Lecture notes: improving a nanobody against a FeoA-like domain

The target is a ferrous iron transporter FeoA-like domain-containing protein from Sphingomonadales, and the stretch used here may be one domain of a longer protein. FeoA-type proteins are associated with bacterial uptake of ferrous iron.

Target sequence: MTLDTFSPNIAAIIDGINWHNLKENEAHRLRSFGFEEGASIYVRHRGILFWRDPIVVQIGRMTIALRAKTARHIMLRPAENQDIGHG

The binder is a nanobody, a single antibody domain of 125 residues that reaches its target mainly through three variable loops, CDR1, CDR2 and CDR3. Residues are numbered straight along each chain, not by an antibody scheme.

Starting binder sequence: DVQLVESGGGSVQAGGSLRLSCAASGKTSSLFAMGWFRQAPGKEREGVAAGVFGYGMTYYADSVKGRFTVSLDNAENTVYLQMNSLKPEDTALYYCAAYLLYPTPSGKLGKYIYWGQGTQVTVSS

The predicted pose of the binder on its target:
């Protein structure tokens, strides 16, 4: 399941990223925010009014917004209890 | 509470230009986005353009792409709408909206939308 369609308010783990489908500046931005396979991520919100993006996510201590065209290249799985539990 | 102050409406001939502005004041710490909506007599309110603060994301209705430009001023919590190549079909009451996303105790984001009173744009043939 990709980040652009993942349900909000469900803890998730990045299961893979299609880096070669991303433009260089987008890939650099994602790496600088800690996007990598195994990272914990949380979809906080999706869309504004009549528009279906941005996808607002929390990764680490950061909250960032992504376009759906970027988010579709990030694969997620729901987190298990052991994936969620460190504070 | 958030207060919205709109300005810039008026009457122009087809092909003309207008610039709308809207400033948000008050408790704006959770301000996420601002945008413009319009409603013509006998029609439903429709989204025109919006921008997301801090992320450089903008959105447009198909009917205005290439003619209208939305921009934000983060320091002034202000949204602008530059309207060029205006058509009679653009005649409507234009509303500013402020879209807030705020943290809640549950960890979920709360959403709230403030609306301006509207400013009239009239485009004559």
């Amino acid at each position: 399941m990709t980040l652009d369609t993942f349900s909000p308010n469900i803890a998730a783990i990045i299961d893979g990223i299609n880096w070669h489908n991303l433009k260089e500046n987008e890939a650099h931005r994602l790496r600088s925010f800690g996007f990598e396979e195994g990272a914990s991520i949380y979809v906080r919100h999706r869309g504004i009014l009549f528009w279906r993006d941005p996808i607002v996510v929390q990764i680490g201590r950061m909250t960032i917004a992504l376009r759906a065209k970027t988010a579709r290249h990030i694969m997620l799985r729901p987190a298990e209890n052991q994936d969620i539990g460190h504070g | 509470d958030v207060q919205l102050v709109e300005s810039g409406g008026g009457s122009v001939q087809a092909g003309g230009s207008l610039r709308l502005s809207c400033a948000a004041s008050g408790k704006t710490s959770s301000l996420f986005a601002m945008g413009w909506f319009r409603q013509a007599p006998g029609k439903e309110r429709e989204g025109v353009a919006a921008g997301v603060f801090g992320y450089g994301m903008t959105y447009y209705a198909d009917s205005v792409k290439g003619r209208f430009t939305v921009s934000l001023d983060n320091a002034e919590n202000t949204v602008y709408l530059q309207m060029n190549s205006l058509k009679p079909e653009d005649t409507a009451l234009y509303y500013c909206a402020a879209y807030l996303l705020y943290p809640t105790p549950s960890g979920k984001l709360g959403k709230y939308i403030y609306w301006g009173q509207g400013t009239q744009v009239t485009v004559s043939s």

The structures and the outcomes below are all computed, not measured: a model predicted each complex, and each verdict on binding reflects how favorably that model judged the interface. Whether any of these proteins binds in reality is unknown.

The site on the target combines strand residues (Arg44, His45, Val56, Ala65 and Leu66 among them) with loop residues, including Ile48, Leu49, Phe50, Trp51, Asp53, Pro54 and Arg67. It is therefore a greasy surface with charged and polar groups around it. In the starting model, CDR2 of the binder did much of the work. Its Met57 lay against target Pro54, Ala65, Leu66 and Arg67, while its Tyr59 covered Ile48, Trp51 and Pro54 and hydrogen-bonded to Asp53. From CDR1, binder Phe32 met target Ile48, Pro54 and Val56. From CDR3, binder Tyr99 met Ile48 and Leu49 and hydrogen-bonded to His45. Mutations were tried one set at a time on the working design, which changed only when a variant was predicted to be better.

The first variant carried phenylalanine in place of Tyr55, in CDR2. With that change installed, the binder was predicted to prove an equivalent binder, and the working design stayed as it was. Tyr55 had touched target Ile64 and Ala65 and hydrogen-bonded to the backbone of Thr63. Phenylalanine lost that bond but kept both contacts, which suggests that the aromatic ring mattered more here than the hydroxyl.

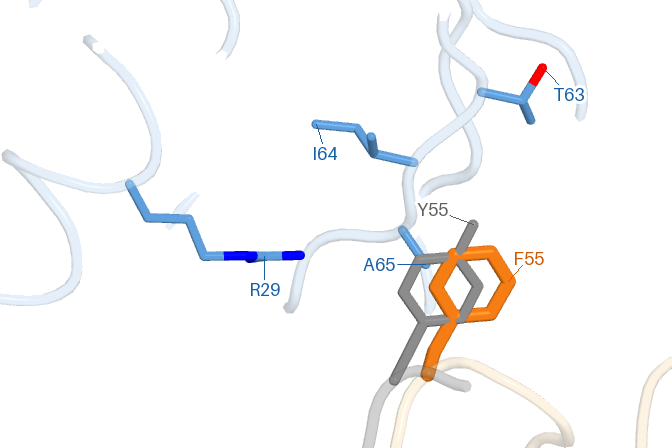
Phenylalanine (orange) in place of the binder's Tyr55 (gray), with target residues Arg29, Thr63, Ile64 and Ala65 in blue. The close-ups each come from a single predicted structure, whose polar contacts are dashed; the text counts only contacts that most of the models share.

Next came valine in place of Met57, also in CDR2. So here's the deal with this variant: it was predicted to bind the target much worse, and it was set aside. Methionine had reached four target residues, Pro54, Ala65, Leu66 and Arg67. The model could not place the valine reliably against any of them. Valine is also greasy but shorter, so a likely reason is that it covered less of this surface.

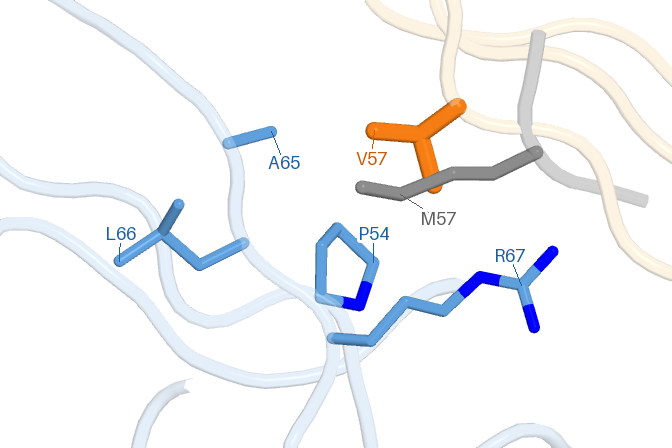
Valine in place of the binder's Met57, with target residues Pro54, Ala65, Leu66 and Arg67.

Another variant paired phenylalanine in place of Tyr55 with arginine in place of Lys108, in CDR3. The two mutations together were predicted to spare affinity for the target, and the working design did not change. Phenylalanine again gave up the bond to the Thr63 backbone and kept target Ile64 and Ala65. Arginine stayed against target Asn9, as lysine had. One positive side chain had replaced another, which probably explains why so little changed there.

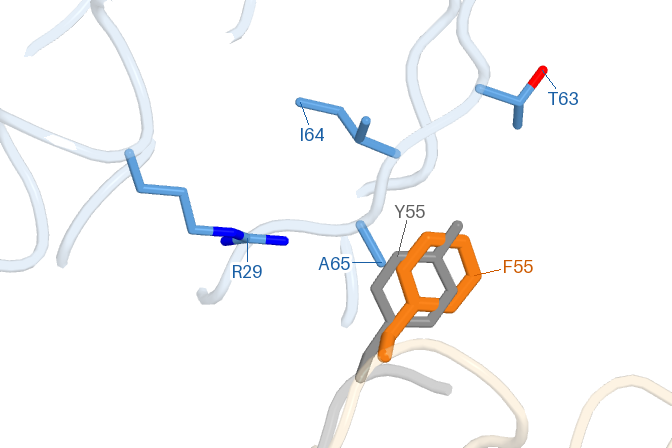
Phenylalanine in place of the binder's Tyr55, with target residues Arg29, Thr63, Ile64 and Ala65.

The change in this variant was aspartate in place of Ile113, late in CDR3, and the predicted verdict was stabilizing for binding. It became the working design. Isoleucine had rested on target Leu49, whereas aspartate made no lasting contact. Elsewhere, binder Phe32 gained target Ala65, Leu109 gained Val56, and the Tyr55 hydrogen bond moved from the backbone of Thr63 to that of Ala65; Phe37 lost Leu49. A negative charge may suit a target surface that carries several arginines, though no direct partner was seen.

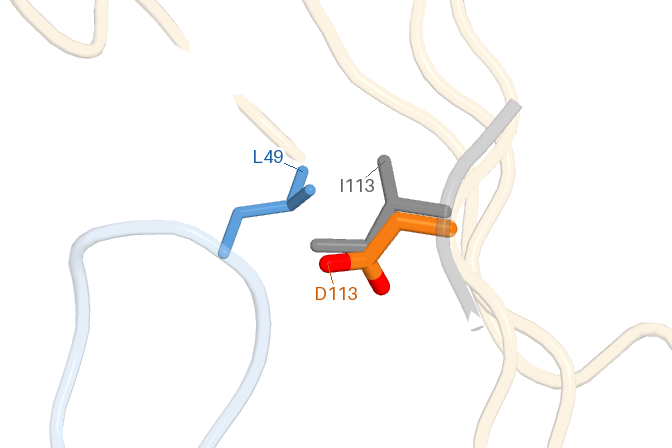
Aspartate in place of the binder's Ile113, with target residue Leu49.

Glycine in place of Tyr99, in CDR3, followed. Predicted affinity for the target after this mutation was greatly reduced, and the variant was dropped. Tyrosine had hydrogen-bonded to target His45 and covered His45, Ile48 and Leu49. Glycine, with no side chain to offer, kept only a faint touch on Leu49. The newer contacts made by binder Phe32, Tyr55 and Leu109 disappeared too. The simplest inference is that this position needs a side chain large enough to fill the space.

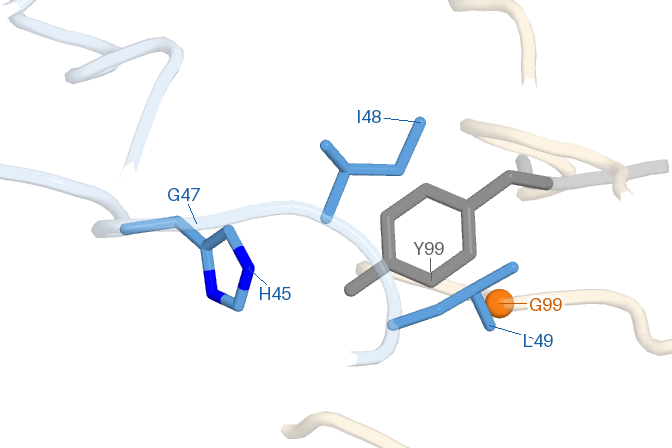
Glycine in place of the binder's Tyr99, with target residues His45, Gly47, Ile48 and Leu49.

Leucine in place of Gly35, at the end of CDR1, was then tested. With it installed, the binder was predicted to prove about equal to the working design, which was kept. Glycine had grazed target Leu49, while leucine lay against Ile48, Leu49 and Trp51. Against that gain, Phe32 lost Ala65, Leu109 lost Val56, and Tyr55 lost its bond to the Ala65 backbone. The extra greasy contact was probably offset by these losses.

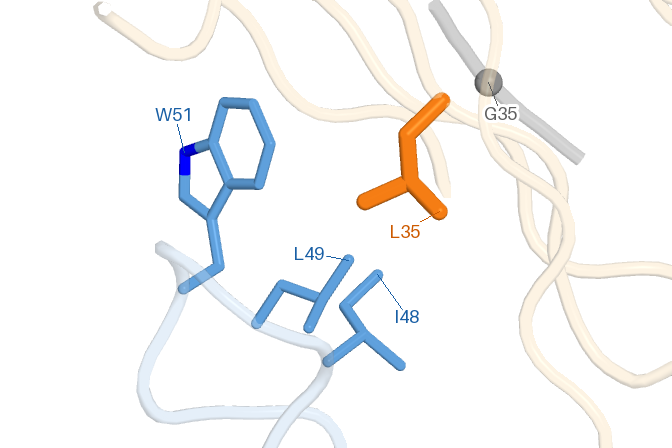
Leucine in place of the binder's Gly35, with target residues Ile48, Leu49 and Trp51.

The following variant returned to position 99, with histidine in place of Tyr99. So here's the deal: it was predicted to bind the target better, and it became the working design. Histidine kept the hydrogen bond to target His45 and the contacts with Ile48 and Leu49, giving up only the packing against His45. A smaller ring that is still aromatic and polar seems to suit this mixed patch.

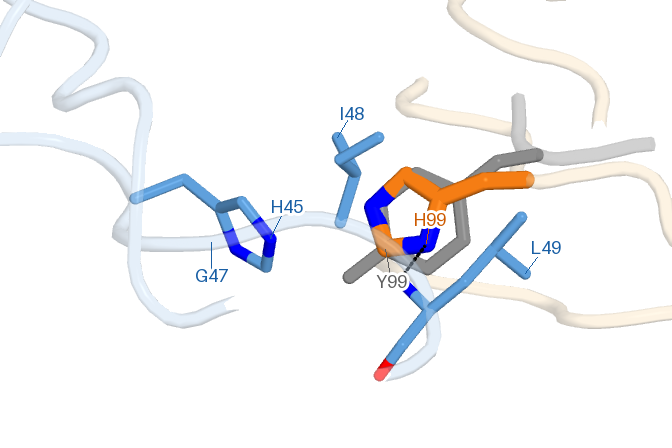
Histidine in place of the binder's Tyr99, with target residues His45, Gly47, Ile48 and Leu49.

Two mutations came together in the next variant: phenylalanine in place of Tyr59, in CDR2, and glutamate in place of Lys108, in CDR3. The pair was predicted to compromise affinity for the target, so the working design stayed. Phenylalanine still covered target Ile48, Trp51, Asp53 and Pro54, and added Arg67, but lost the hydrogen bond to Asp53. Glutamate still touched Asn9. The lost bond may have contributed, but the reversed charge at 108 could have done so as well.

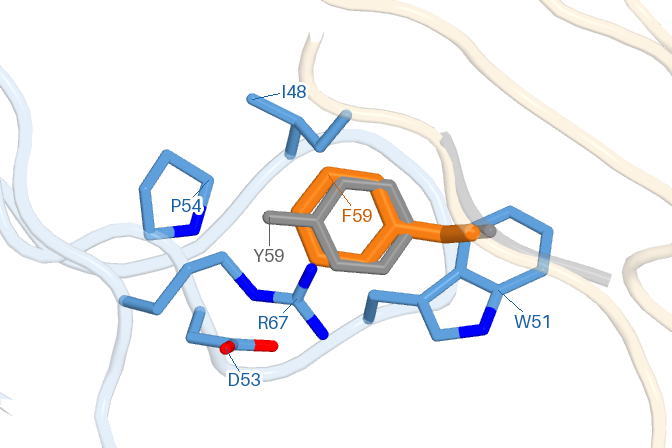
Phenylalanine in place of the binder's Tyr59, with target residues Ile48, Trp51, Asp53, Pro54 and Arg67.

This variant combined glutamate in place of Tyr55 with asparagine in place of His99, and the predicted verdict was destabilizing for binding. Neither mutation was kept. Glutamate formed a salt bridge with target Arg29 and still touched Ala65, but lost Ile64 and the bond to the Ala65 backbone. Asparagine kept Leu49 but lost Ile48 and the bond to His45. Both changes removed an aromatic ring, which may be why the new salt bridge did not compensate; their separate shares are unknown.

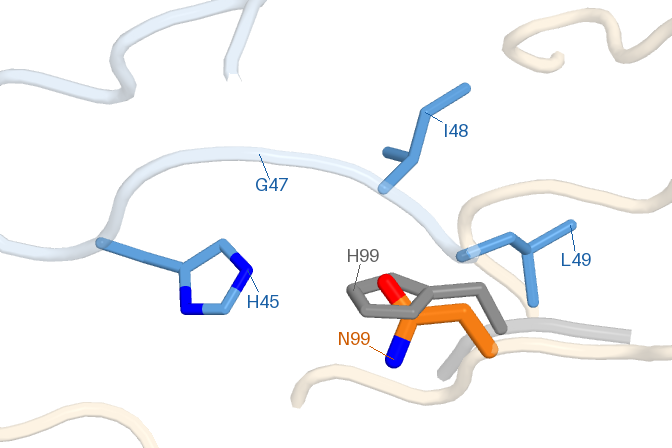
Asparagine in place of the binder's His99, with target residues His45, Gly47, Ile48 and Leu49.

Aspartate in place of Gly56, in CDR2, was joined by glutamate in place of Gly110, in CDR3. Predicted affinity for the target after the two mutations was improved, and both were carried forward. The contacts say little about why. Position 56 grazed target Arg67 before and after, and position 110 had no lasting contact either way. Both mutations added negative charge, which may favor an arginine-bearing surface at a distance, but the pair was never separated.

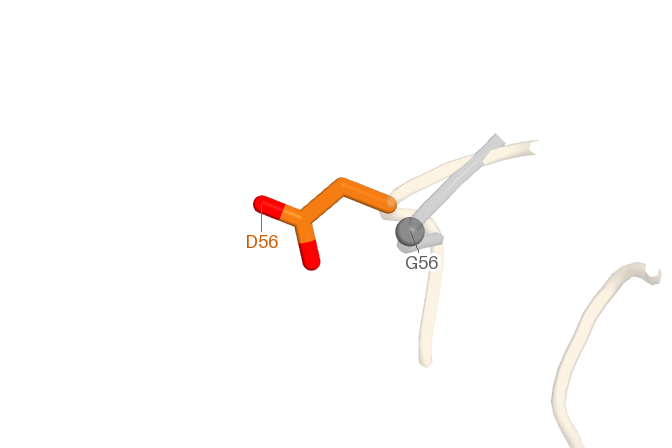
Aspartate in place of the binder's Gly56, with no target residue close enough to be drawn.

Proline in place of Lys111, in CDR3, was the next mutation. With it installed, the binder was predicted to prove an equivalent binder, and the working design was retained. Proline rested on target His45 just as lysine had, although binder His99 lost a hydrogen bond to the Leu49 backbone. The positive charge at 111 therefore seems to matter little.

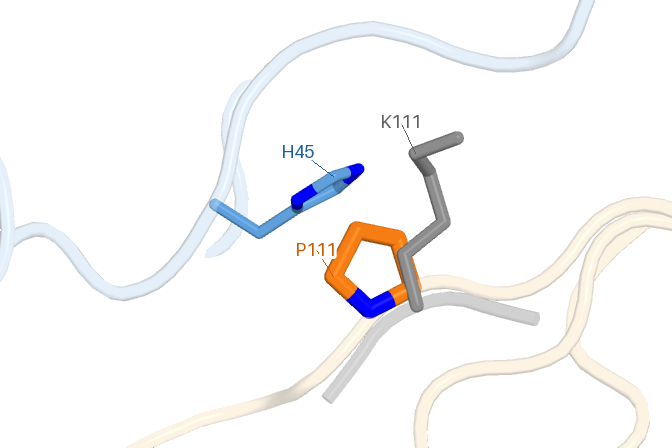
Proline in place of the binder's Lys111, with target residue His45.

Then came arginine in place of Tyr59 together with arginine in place of Ser106, in CDR3. So here's the deal with this double variant: it was predicted to bind the target far worse, and it was rejected. The arginine at 59 made a salt bridge with target Asp53 and kept Trp51, but lost Ile48 and Pro54. Position 106 only brushed Arg44 throughout. Losing the aromatic ring from a greasy patch is a plausible cause, though added positive charge at either position may have hurt too.

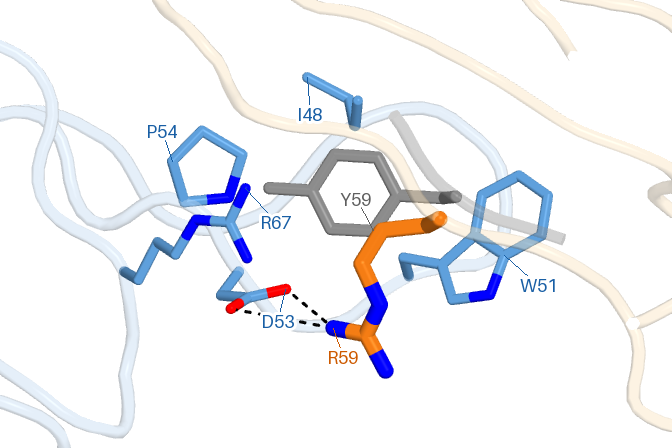
Arginine in place of the binder's Tyr59, with target residues Ile48, Trp51, Asp53, Pro54 and Arg67.

Asparagine in place of Ser30, in CDR1, was paired with phenylalanine in place of Tyr55. Together they were predicted to compromise affinity for the target, and the working design was unchanged. Position 30 had no lasting contact with either residue. Phenylalanine touched target Ile64 and Ala65 but lost the bond to the Ala65 backbone, and binder Leu109 lost Val56. The same change at 55 had been neutral in the starting design, so either the new surroundings or the asparagine could be responsible.

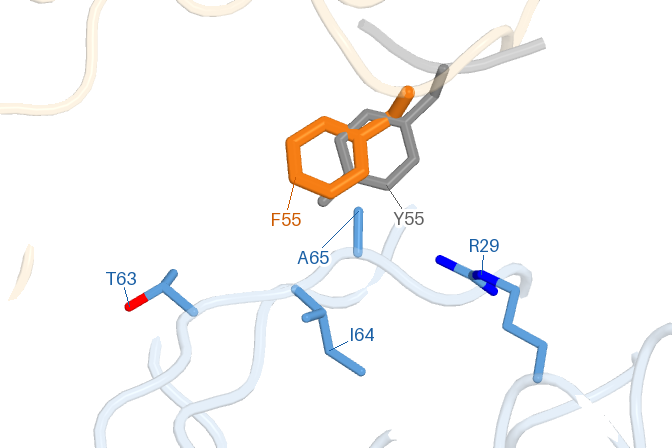
Phenylalanine in place of the binder's Tyr55, with target residues Arg29, Thr63, Ile64 and Ala65.

The change here was double, alanine in place of Gly107 and asparagine in place of Asp113, both in CDR3. The predicted verdict was strongly destabilizing for binding, and neither was kept. The listed contacts do not explain it: the backbone at 107 still hydrogen-bonded to target Arg44, and position 113 still grazed Leu49. Asparagine did remove the negative charge at 113, which could matter, but the blame cannot be divided.

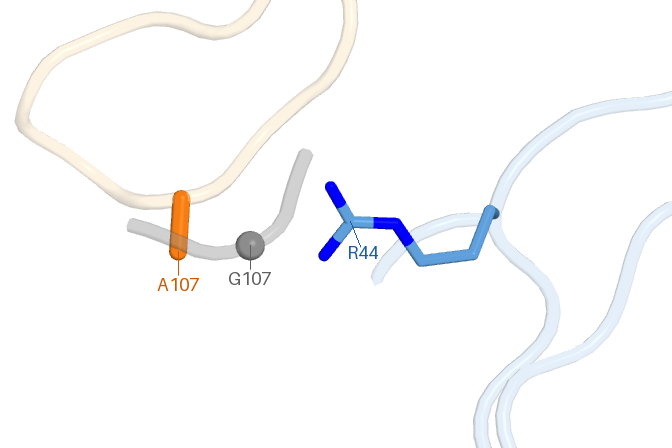
Alanine in place of the binder's Gly107, with target residue Arg44.

Alanine in place of Pro105, in CDR3, was tried alone. Predicted affinity for the target after the mutation was essentially unchanged, and the working design stood. Neither residue made a lasting contact with the target, which fits the small effect.

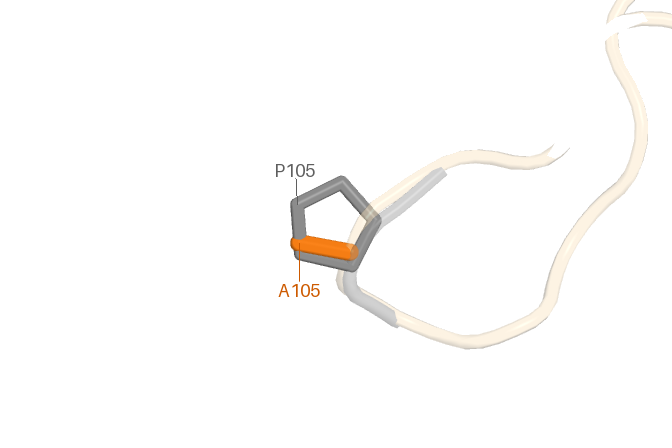
Alanine in place of the binder's Pro105, with no target residue close enough to be drawn.

Tyrosine in place of Val52, in CDR2, was a test of size. With it installed, the binder was predicted to prove a far inferior binder, and the mutation was discarded. Valine had sat against target Pro54, but the model could not settle the tyrosine in a dependable position. The likely reason is bulk: there may be no room for a large ring here.

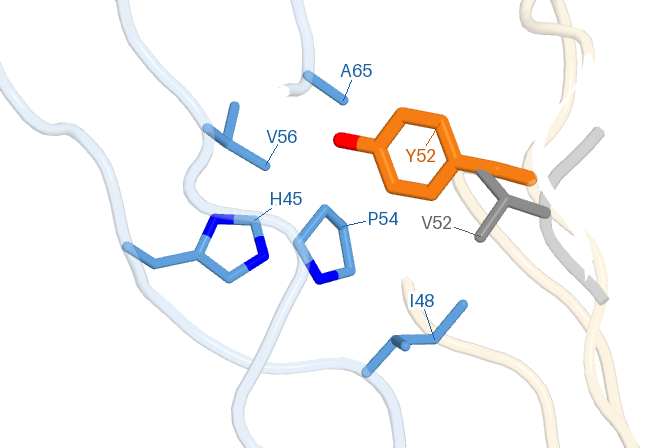
Tyrosine in place of the binder's Val52, with target residues His45, Ile48, Pro54, Val56 and Ala65.

Valine in place of Ala98, in CDR3, made a small side chain slightly larger. This mutation was predicted to spare affinity for the target, and the working design was kept. Both residues only skimmed target Leu49, so the added bulk probably found little to press against.

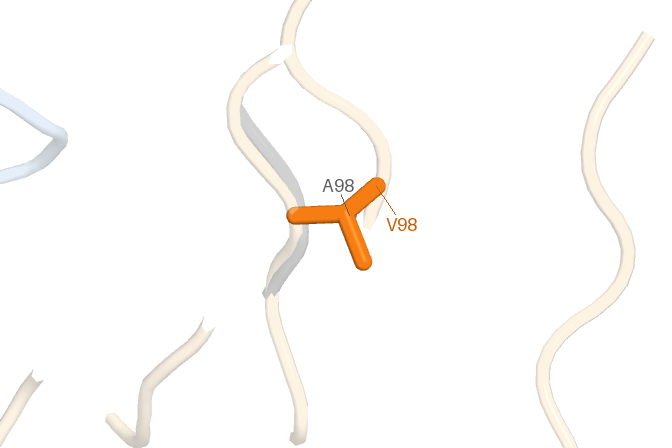
Valine in place of the binder's Ala98, with no target residue close enough to be drawn.

That leaves the best design of the series, the starting nanobody with aspartate in place of Ile113, histidine in place of Tyr99, aspartate in place of Gly56 and glutamate in place of Gly110. It was predicted to bind far better than the start, and the model was confident in its interface.

Final binder sequence: DVQLVESGGGSVQAGGSLRLSCAASGKTSSLFAMGWFRQAPGKEREGVAAGVFGYDMTYYADSVKGRFTVSLDNAENTVYLQMNSLKPEDTALYYCAAHLLYPTPSGKLEKYDYWGQGTQVTVSS

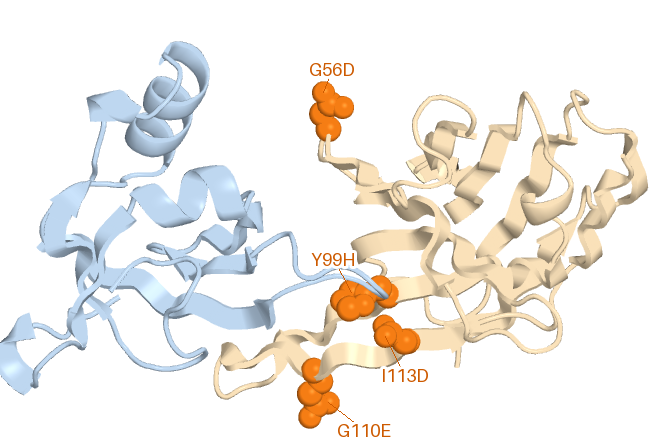
The whole final complex, with the target in pale blue, the binder in pale orange, and the side chains that differ from the start as orange spheres.

What, then, do the predictions favor in a binder for this target? In CDR2, they favor a long, flexible, greasy side chain at 57, where methionine spans Pro54, Ala65, Leu66 and Arg67, and a small one at 52, beside Pro54. At 59 they favor tyrosine, whose ring covers Ile48, Trp51 and Pro54 while it also bonds to Asp53, although both replacements there were tested alongside another change. At 55 an aromatic ring looks suitable; the value of its hydroxyl remains uncertain.

In CDR3, position 99 favors a polar aromatic residue, with histidine ahead of tyrosine, to meet His45, Ile48 and Leu49. Glycine is to be avoided there, and asparagine is doubtful. Aspartate at 113 was favored over isoleucine, and the paired acids at 56 and 110 also helped, so some negative charge near this arginine-bearing surface appears useful. It is not a general rule, since the variants with glutamate at 55 or 108 fared worse, each with a second mutation present. Positions 98, 105 and 111 tolerated the single changes tried. Above all, the predictions warn against trading a well-placed greasy or aromatic contact for a new charge, even one that finds a salt bridge.